Nanobody substitutions against a DUF6881 domain protein

How can a binder satisfy exposed charges and cover greasy side chains within the same footprint? This site, on a DUF6881 domain-containing protein from Jatrophihabitans sp. GAS493, poses that problem: acidic loops adjoin strands bearing aromatic, aliphatic and charged residues. All structures and binding effects here are computed, not measured, and may be mistaken.

Target sequence: MPIVPVHFIAHWHHDDPNDPIRIYEEVGDDRTELRKVEEFRDGTLARADSINDGPTSLTWEPMPDIVEIEDQPDFSVELISAEQFEATWTQASDPVL

Starting nanobody: QVQLQESGGGLVQAGDSLRLSCAASGRTESLSFIGWFRQAPGKEREFVAGIGWRSDRPHYADFVKGRFTISRDNVKNTVYLQMNSLKPEDTAVYYCAATRSYFFVDSPSRYQYWGQGTQVTVSS

In silico complex, binder last:
Amino acid sequence: MPIVPVHFIAHWHHDDPNDPIRIYEEVGDDRTELRKVEEFRDGTLARADSINDGPTSLTWEPMPDIVEIEDQPDFSVELISAEQFEATWTQASDPVL
Amino acid sequence: QVQLQESGGGLVQAGDSLRLSCAASGRTESLSFIGWFRQAPGKEREFVAGIGWRSDRPHYADFVKGRFTISRDNVKNTVYLQMNSLKPEDTAVYYCAATRSYFFVDSPSRYQYWGQGTQVTVSS
Repeated sequence: MPIVPVHFIAHWHHDDPNDPIRIYEEVGDDRTELRKVEEFRDGTLARADSINDGPTSLTWEPMPDIVEIEDQPDFSVELISAEQFEATWTQASDPVL
Repeated sequence: QVQLQESGGGLVQAGDSLRLSCAASGRTESLSFIGWFRQAPGKEREFVAGIGWRSDRPHYADFVKGRFTISRDNVKNTVYLQMNSLKPEDTAVYYCAATRSYFFVDSPSRYQYWGQGTQVTVSS
């Protein structure tokens, strides 16, 4: 069976403009972070994968599972489709950023 | 690649103050959180205090709240831990650490970058 990545949004509840408010995640079945997009309150997007990064970059340690992330008081998690993730990923490469 | 260099450790007496510094260099713009852990002999490394790299929001372990203050100098890319009212039980090697992770920032397993440590010894 092909291995299908999991996609979700970690919603980060805070009032600071300098940290992202949503982190879009593509995570492998070994919990490796494969791609991500940071979304800021002003709508700015920054993205990273294993080859290309910018102001953000991937981490090397396995991601916590979704239940663990949701147990933190400042986070909630929303599962999304691969298509929803890809739309945001593509938008992040748009020079309109 | 990020490099962290601690300084400011030493031998002091109970009740004294000490300020630790951590200078960050390299590719620091992608960091999310930077902070301090400590390890006393025979104990696990434990979170002391940390600060958001981009937000400057501080976080403290319960045991140090009110005695220690973390701050950052954005111009120097340096983080300070002001330790007041030191006690013999604060004796430990203090490590600066930095992470790109947003989650569980009080867990040492979430940190990718570590300094070499600076010894703090508090005599009675």

Numbering runs sequentially along each chain, without an antibody scheme. Every substitution is in the binder and is made on the running best, initially the starting nanobody.

Round 1. What does p.Ser101His do to binding? Prediction: it severely impairs binding. Binder Ser101, in CDR3, has no steady target contact, yet histidine leaves the complex without a reliable pose. The position may lack room for a ring.

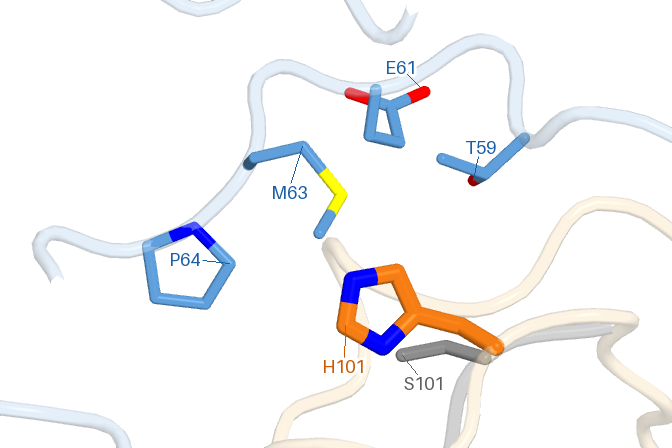
Binder p.Ser101His near target Thr59, Glu61, Met63 and Pro64, with the old side chain gray, the new orange and target residues blue. The close-ups each come from a single predicted structure, whose polar contacts are dashed; a bond that most other predictions lack is treated as absent in the text.

Round 2. Is my colleague right that p.Phe103Ile binds more poorly than the running best? Prediction: yes, far more poorly. In CDR3, Phe103 lies against target Ala10, Met63, Pro64, Ile69 and Phe75; with isoleucine, no dependable pose emerges. A shorter, branched side chain probably cannot fill this hydrophobic patch as the flat ring does.

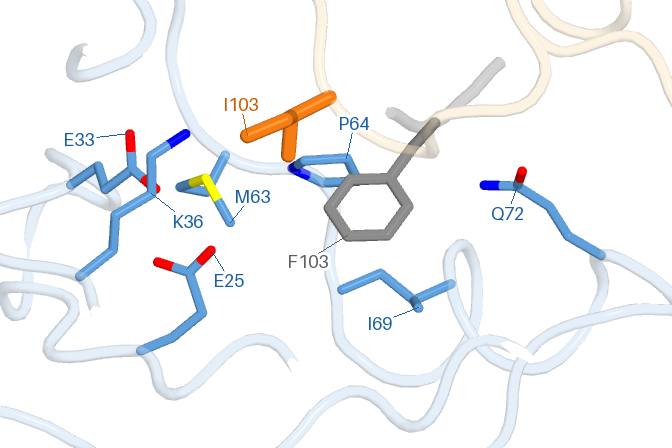
Binder p.Phe103Ile near target Met63, Pro64 and Ile69.

Round 3. Which tag fits p.Glu29Pro/p.Ser55Pro: better, worse or tie? Prediction: worse, by far. Glu29 in CDR1 only grazes target Pro55, while Ser55 in CDR2 touches target Asp16 and hydrogen-bonds to Asp19. The variant's placement is uncertain. Proline lacks a hydrogen-bond donor and constrains the backbone, but either substitution could be responsible.

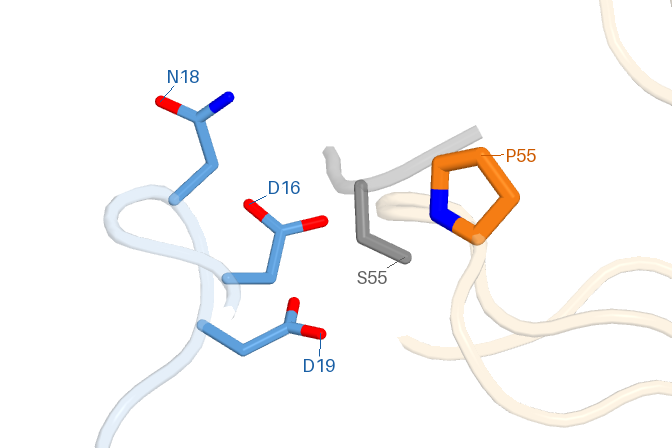
Binder p.Ser55Pro near target Asp16, Asn18 and Asp19.

Round 4. Does p.Arg54Ser improve recognition of the target? Prediction: no, recognition worsens greatly. Arg54 in CDR2 rests on target Asn18 and forms salt bridges with Asp19 and Glu38. Serine yields no trustworthy pose, plausibly because it offers these acids neither reach nor positive charge.

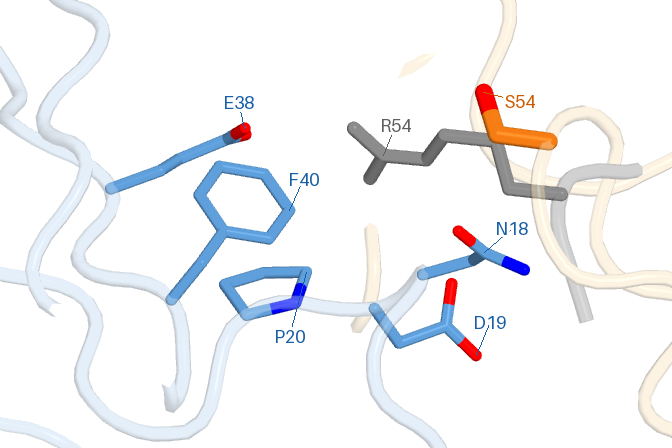
Binder p.Arg54Ser near target Asn18, Asp19 and Glu38.

Round 5. What consequence does p.Gly52Phe have for binding? Prediction: binding becomes stronger. Gly52 in CDR2 has no stable contact, whereas phenylalanine packs against target Trp12. Binder Arg100 gains a hydrogen bond to the target's Leu58 backbone, and binder Arg54 releases target Asn18 and Asp19. Covering tryptophan with another aromatic ring seems to outweigh those losses. This becomes the running best.

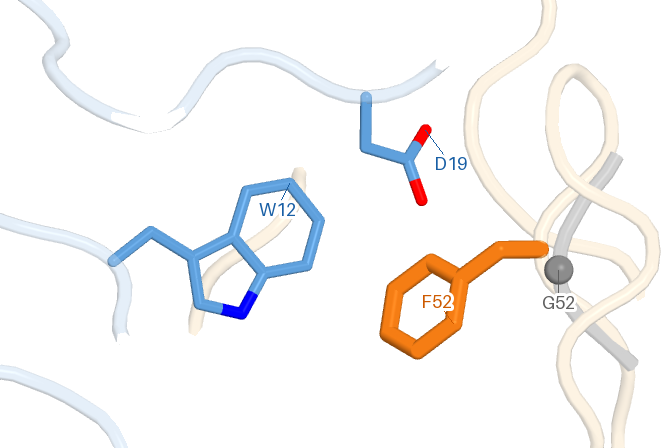
Binder p.Gly52Phe near target Trp12 and Asp19.

Round 6. Is p.Arg100His/p.Gln112Asp a poorer binder than the running best? Prediction: no, a better one. In CDR3, Arg100 touches target Ser57 and Trp60 and bonds to the Leu58 backbone; His100 lies along target Ser57, Leu58 and Thr59, its own backbone bonding to Lys36. Gln112 touches target Trp60 and bonds to Glu61; Asp112 instead hydrogen-bonds to Thr59 and the Trp60 backbone, despite Glu61's nearby negative charge. Shorter side chains may fit this loop more closely, though neither earns the credit alone. Both are carried forward.

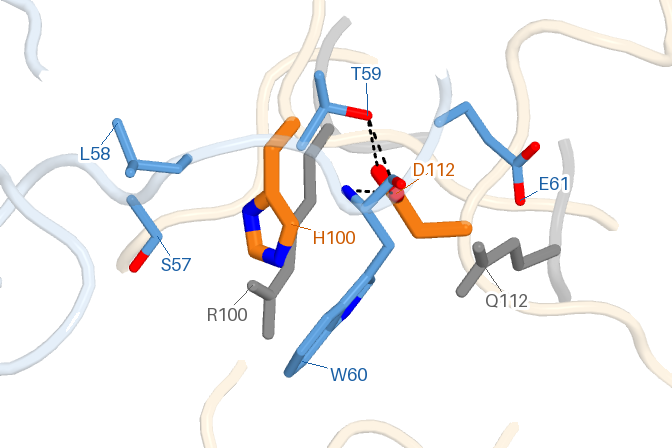
Binder p.Arg100His/p.Gln112Asp beside the target loop from Ser57 to Glu61.

Round 7. How does p.Ser55Tyr/p.Thr99Gln affect binding? Prediction: it impairs binding sharply. Tyr55 touches target Asn18, abandoning serine's contact with Asp16 and hydrogen bond to Asp19. In CDR3, Gln99 loses threonine's faint contact with target Thr59. Binder Arg54 and Arg57 find new partners, but Tyr102 loses its bond to target Lys36. Added bulk may displace the loops, with neither substitution singled out.

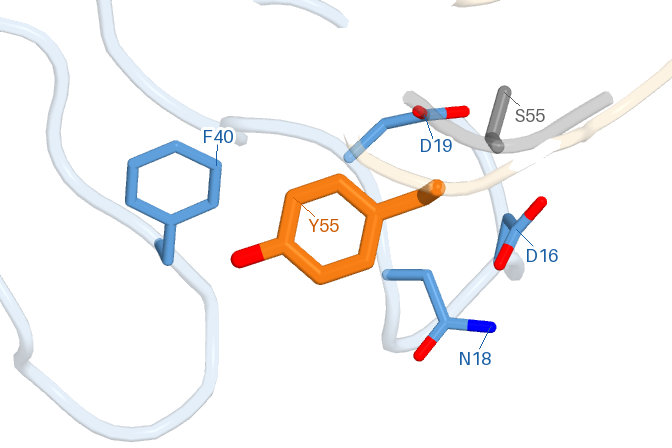
Binder p.Ser55Tyr near target Asp16, Asn18 and Asp19.

Round 8. A colleague expects p.Arg54Ile to bind more poorly than the running best; do you agree? Prediction: yes, binding is weaker. Isoleucine trades the salt bridge with target Glu38 for packing on Asn18, and neighboring binder Ser55 and Arg57 lose contact with target Asp16 and His14, respectively. As with serine, a shorter, uncharged residue appears ill suited to these acidic surroundings.

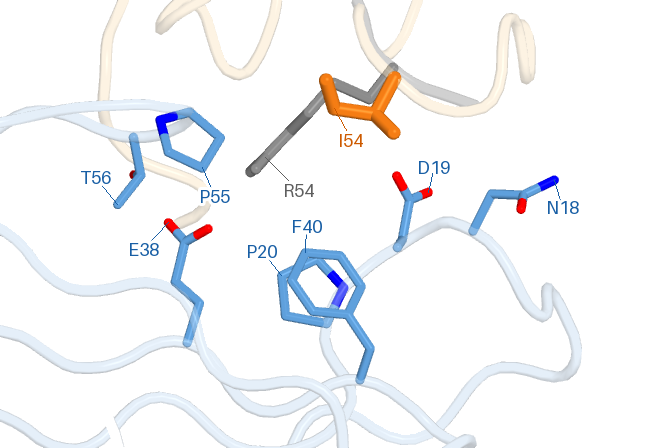
Binder p.Arg54Ile near target Asn18, Asp19 and Glu38.

Round 9. Is p.Phe104Leu better, worse or a tie? Prediction: better. Like phenylalanine, leucine at this CDR3 position packs against target Pro64, Glu68 and Gln72 and hydrogen-bonds to Gln72 through its backbone. Binder Tyr102 loses contact with target Phe75. The contacts do not explain the gain, though leucine may sit more easily against the helix. It joins the running best.

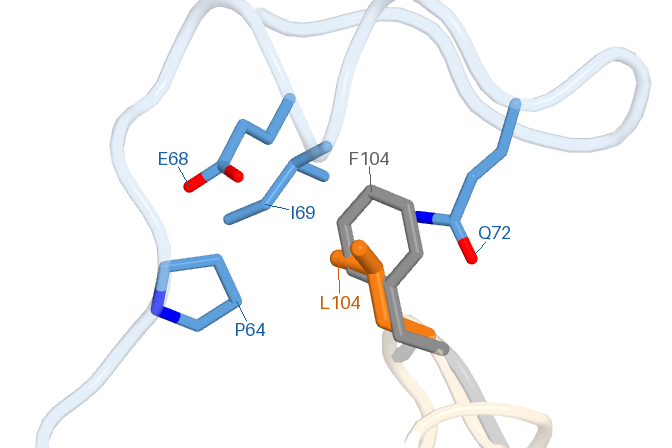
Binder p.Phe104Leu near target Pro64, Glu68 and Gln72.

Round 10. Does p.Asp112Ala confer improved recognition? Prediction: no, recognition is about the same. Alanine gives up the hydrogen bonds to target Thr59 and Trp60 and merely brushes Glu61. Relief from repulsion by Glu61 may offset the lost bonds. The running best keeps Asp112.

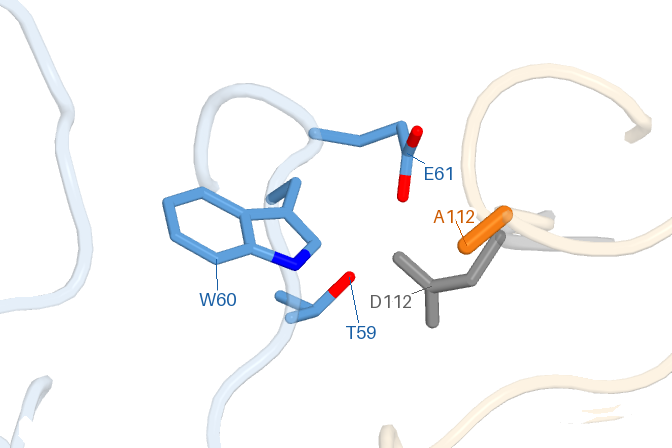
Binder p.Asp112Ala near target Thr59, Trp60 and Glu61.

Round 11. What follows for binding from p.His100Asp? Prediction: binding becomes weaker. Aspartate hydrogen-bonds to target Thr59 but loses histidine's contacts with Ser57, Leu58 and Lys36. In CDR1, binder Arg27 loses its salt bridge to target Asp53, and Ser30 leaves target Thr56 and Ser57. A small acid probably covers this loop too poorly to keep CDR1 seated.

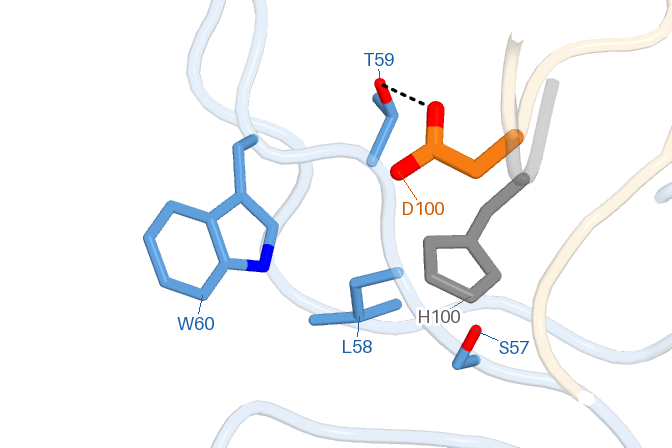
Binder p.His100Asp near target Ser57, Leu58 and Thr59.

Round 12. Is p.Tyr102Glu a poorer binder than the running best? Prediction: no, a roughly equivalent one. Tyr102 in CDR3 packs on target Trp12, Ile23 and Glu38 and hydrogen-bonds to Lys36 and Glu38. Glutamate still touches Trp12 and Ile23 and forms a salt bridge with Lys36, but approaches target Glu25 and Glu38. Attraction and repulsion may cancel. Tyrosine stays.

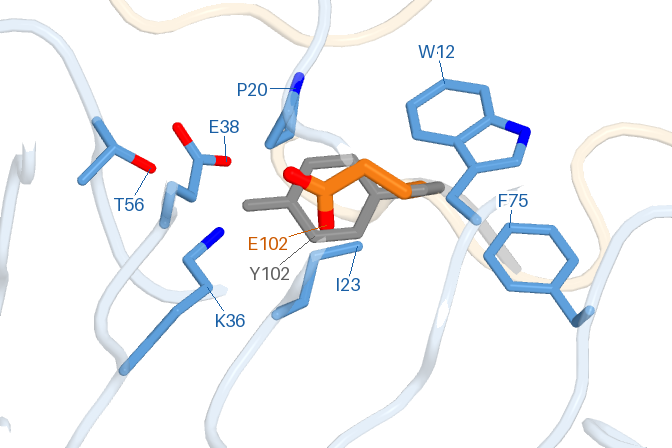
Binder p.Tyr102Glu near target Trp12, Ile23, Lys36 and Glu38.

Round 13. What does p.Ser101Tyr do to binding? Prediction: it greatly impairs binding. Ser101 now touches target Thr59, and tyrosine extends that contact to Met63 and Pro64. The added contacts do not account for the decline. Together with histidine in round 1, the result suggests that a ring here crowds or strains CDR3.

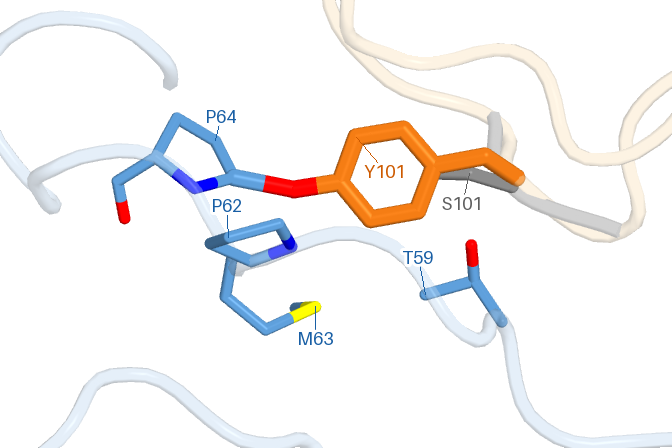
Binder p.Ser101Tyr near target Thr59, Met63 and Pro64.

Round 14. Does p.Arg27Met/p.Arg54Lys bind more poorly than the running best, as my colleague thinks? Prediction: no, binding is comparable. Met27 loses the salt bridge to target Asp53, and Lys54 exchanges the one to Glu38 for a hydrogen bond to the target's Pro55 backbone. Neither bridge appears indispensable, so a long, positive side chain at 54 may matter more than its exact partner. Both arginines are retained.

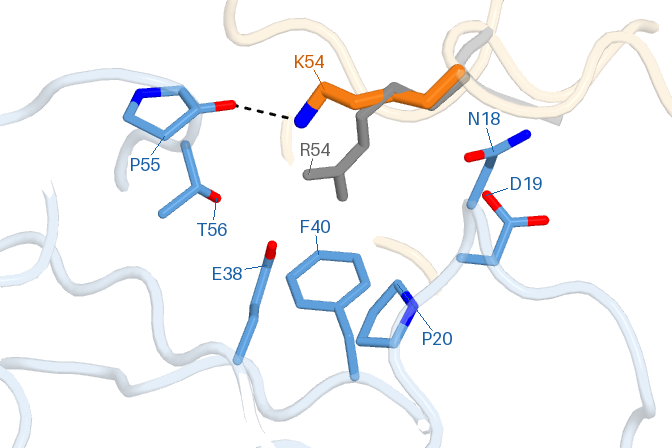
Binder p.Arg54Lys near target Glu38 and Pro55.

Round 15. How would you tag p.Ser30Thr: better, worse or tie? Prediction: tie. Ser30 touches target Thr56 and hydrogen-bonds to Ser57; threonine packs against both without that bond. Its extra methyl group may make up the difference. Serine remains.

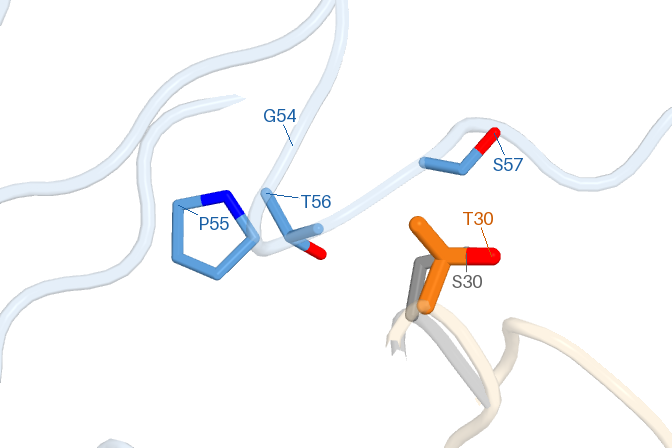
Binder p.Ser30Thr near target Thr56 and Ser57.

Round 16. Does p.Leu104Tyr/p.Tyr111Trp improve recognition? Prediction: no, recognition worsens. Tyr104 keeps target Pro64 and the backbone bond to Gln72 but loses leucine's packing on Glu68 and Gln72. In CDR3, Trp111 only skims target Glu61, as tyrosine does. Binder Tyr102 also loses its bonds to target Lys36 and Glu38. A ring at 104 may fit less well, consistent with round 9, but the tryptophan could contribute. Neither is kept.

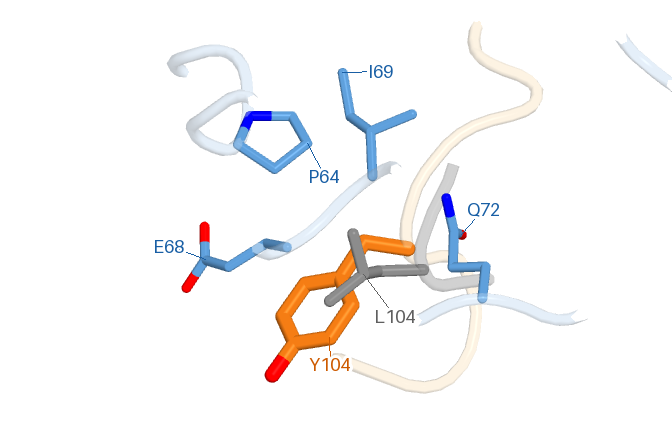
Binder p.Leu104Tyr near target Pro64, Glu68 and Gln72.

The best design overall is p.Gly52Phe/p.Arg100His/p.Phe104Leu/p.Gln112Asp. It is predicted to bind far better than the start, with a confidently modelled interface.

Final nanobody: QVQLQESGGGLVQAGDSLRLSCAASGRTESLSFIGWFRQAPGKEREFVAGIFWRSDRPHYADFVKGRFTISRDNVKNTVYLQMNSLKPEDTAVYYCAATHSYFLVDSPSRYDYWGQGTQVTVSS

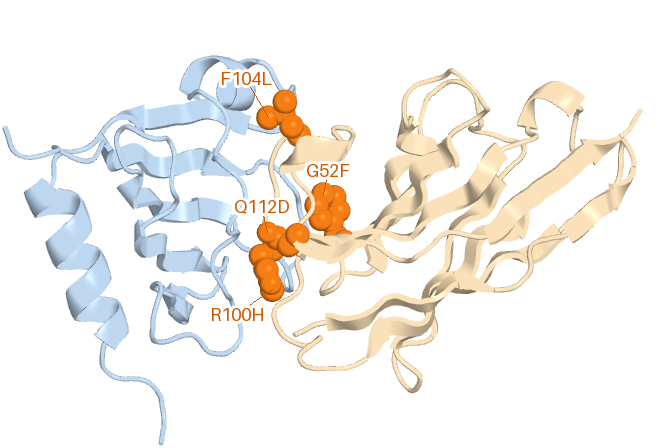
The final complex, with the target pale blue, the binder pale orange and side chains that differ from the start as orange spheres.

What does this target want from a binder? The predictions favor hydrophobic coverage by binder Phe52 on target Trp12, Phe103 among target Ala10, Met63, Ile69 and Phe75, and Leu104 against target Pro64, Glu68 and Gln72. They favor a long, positive side chain at binder 54, with Ser55 and Arg57 retained beside target Asp19, although 55 changes only in pairs and 57 is untested. Along target Ser57 to Trp60, they favor binder His100, adopted together with Asp112, and a small residue at 101.

The predictions leave some latitude in the binder: serine or threonine at 30, tyrosine or glutamate at 102, and aspartate or alanine at 112. They argue against rings at 101, isoleucine at 103, aspartate at 100, and serine or isoleucine at 54.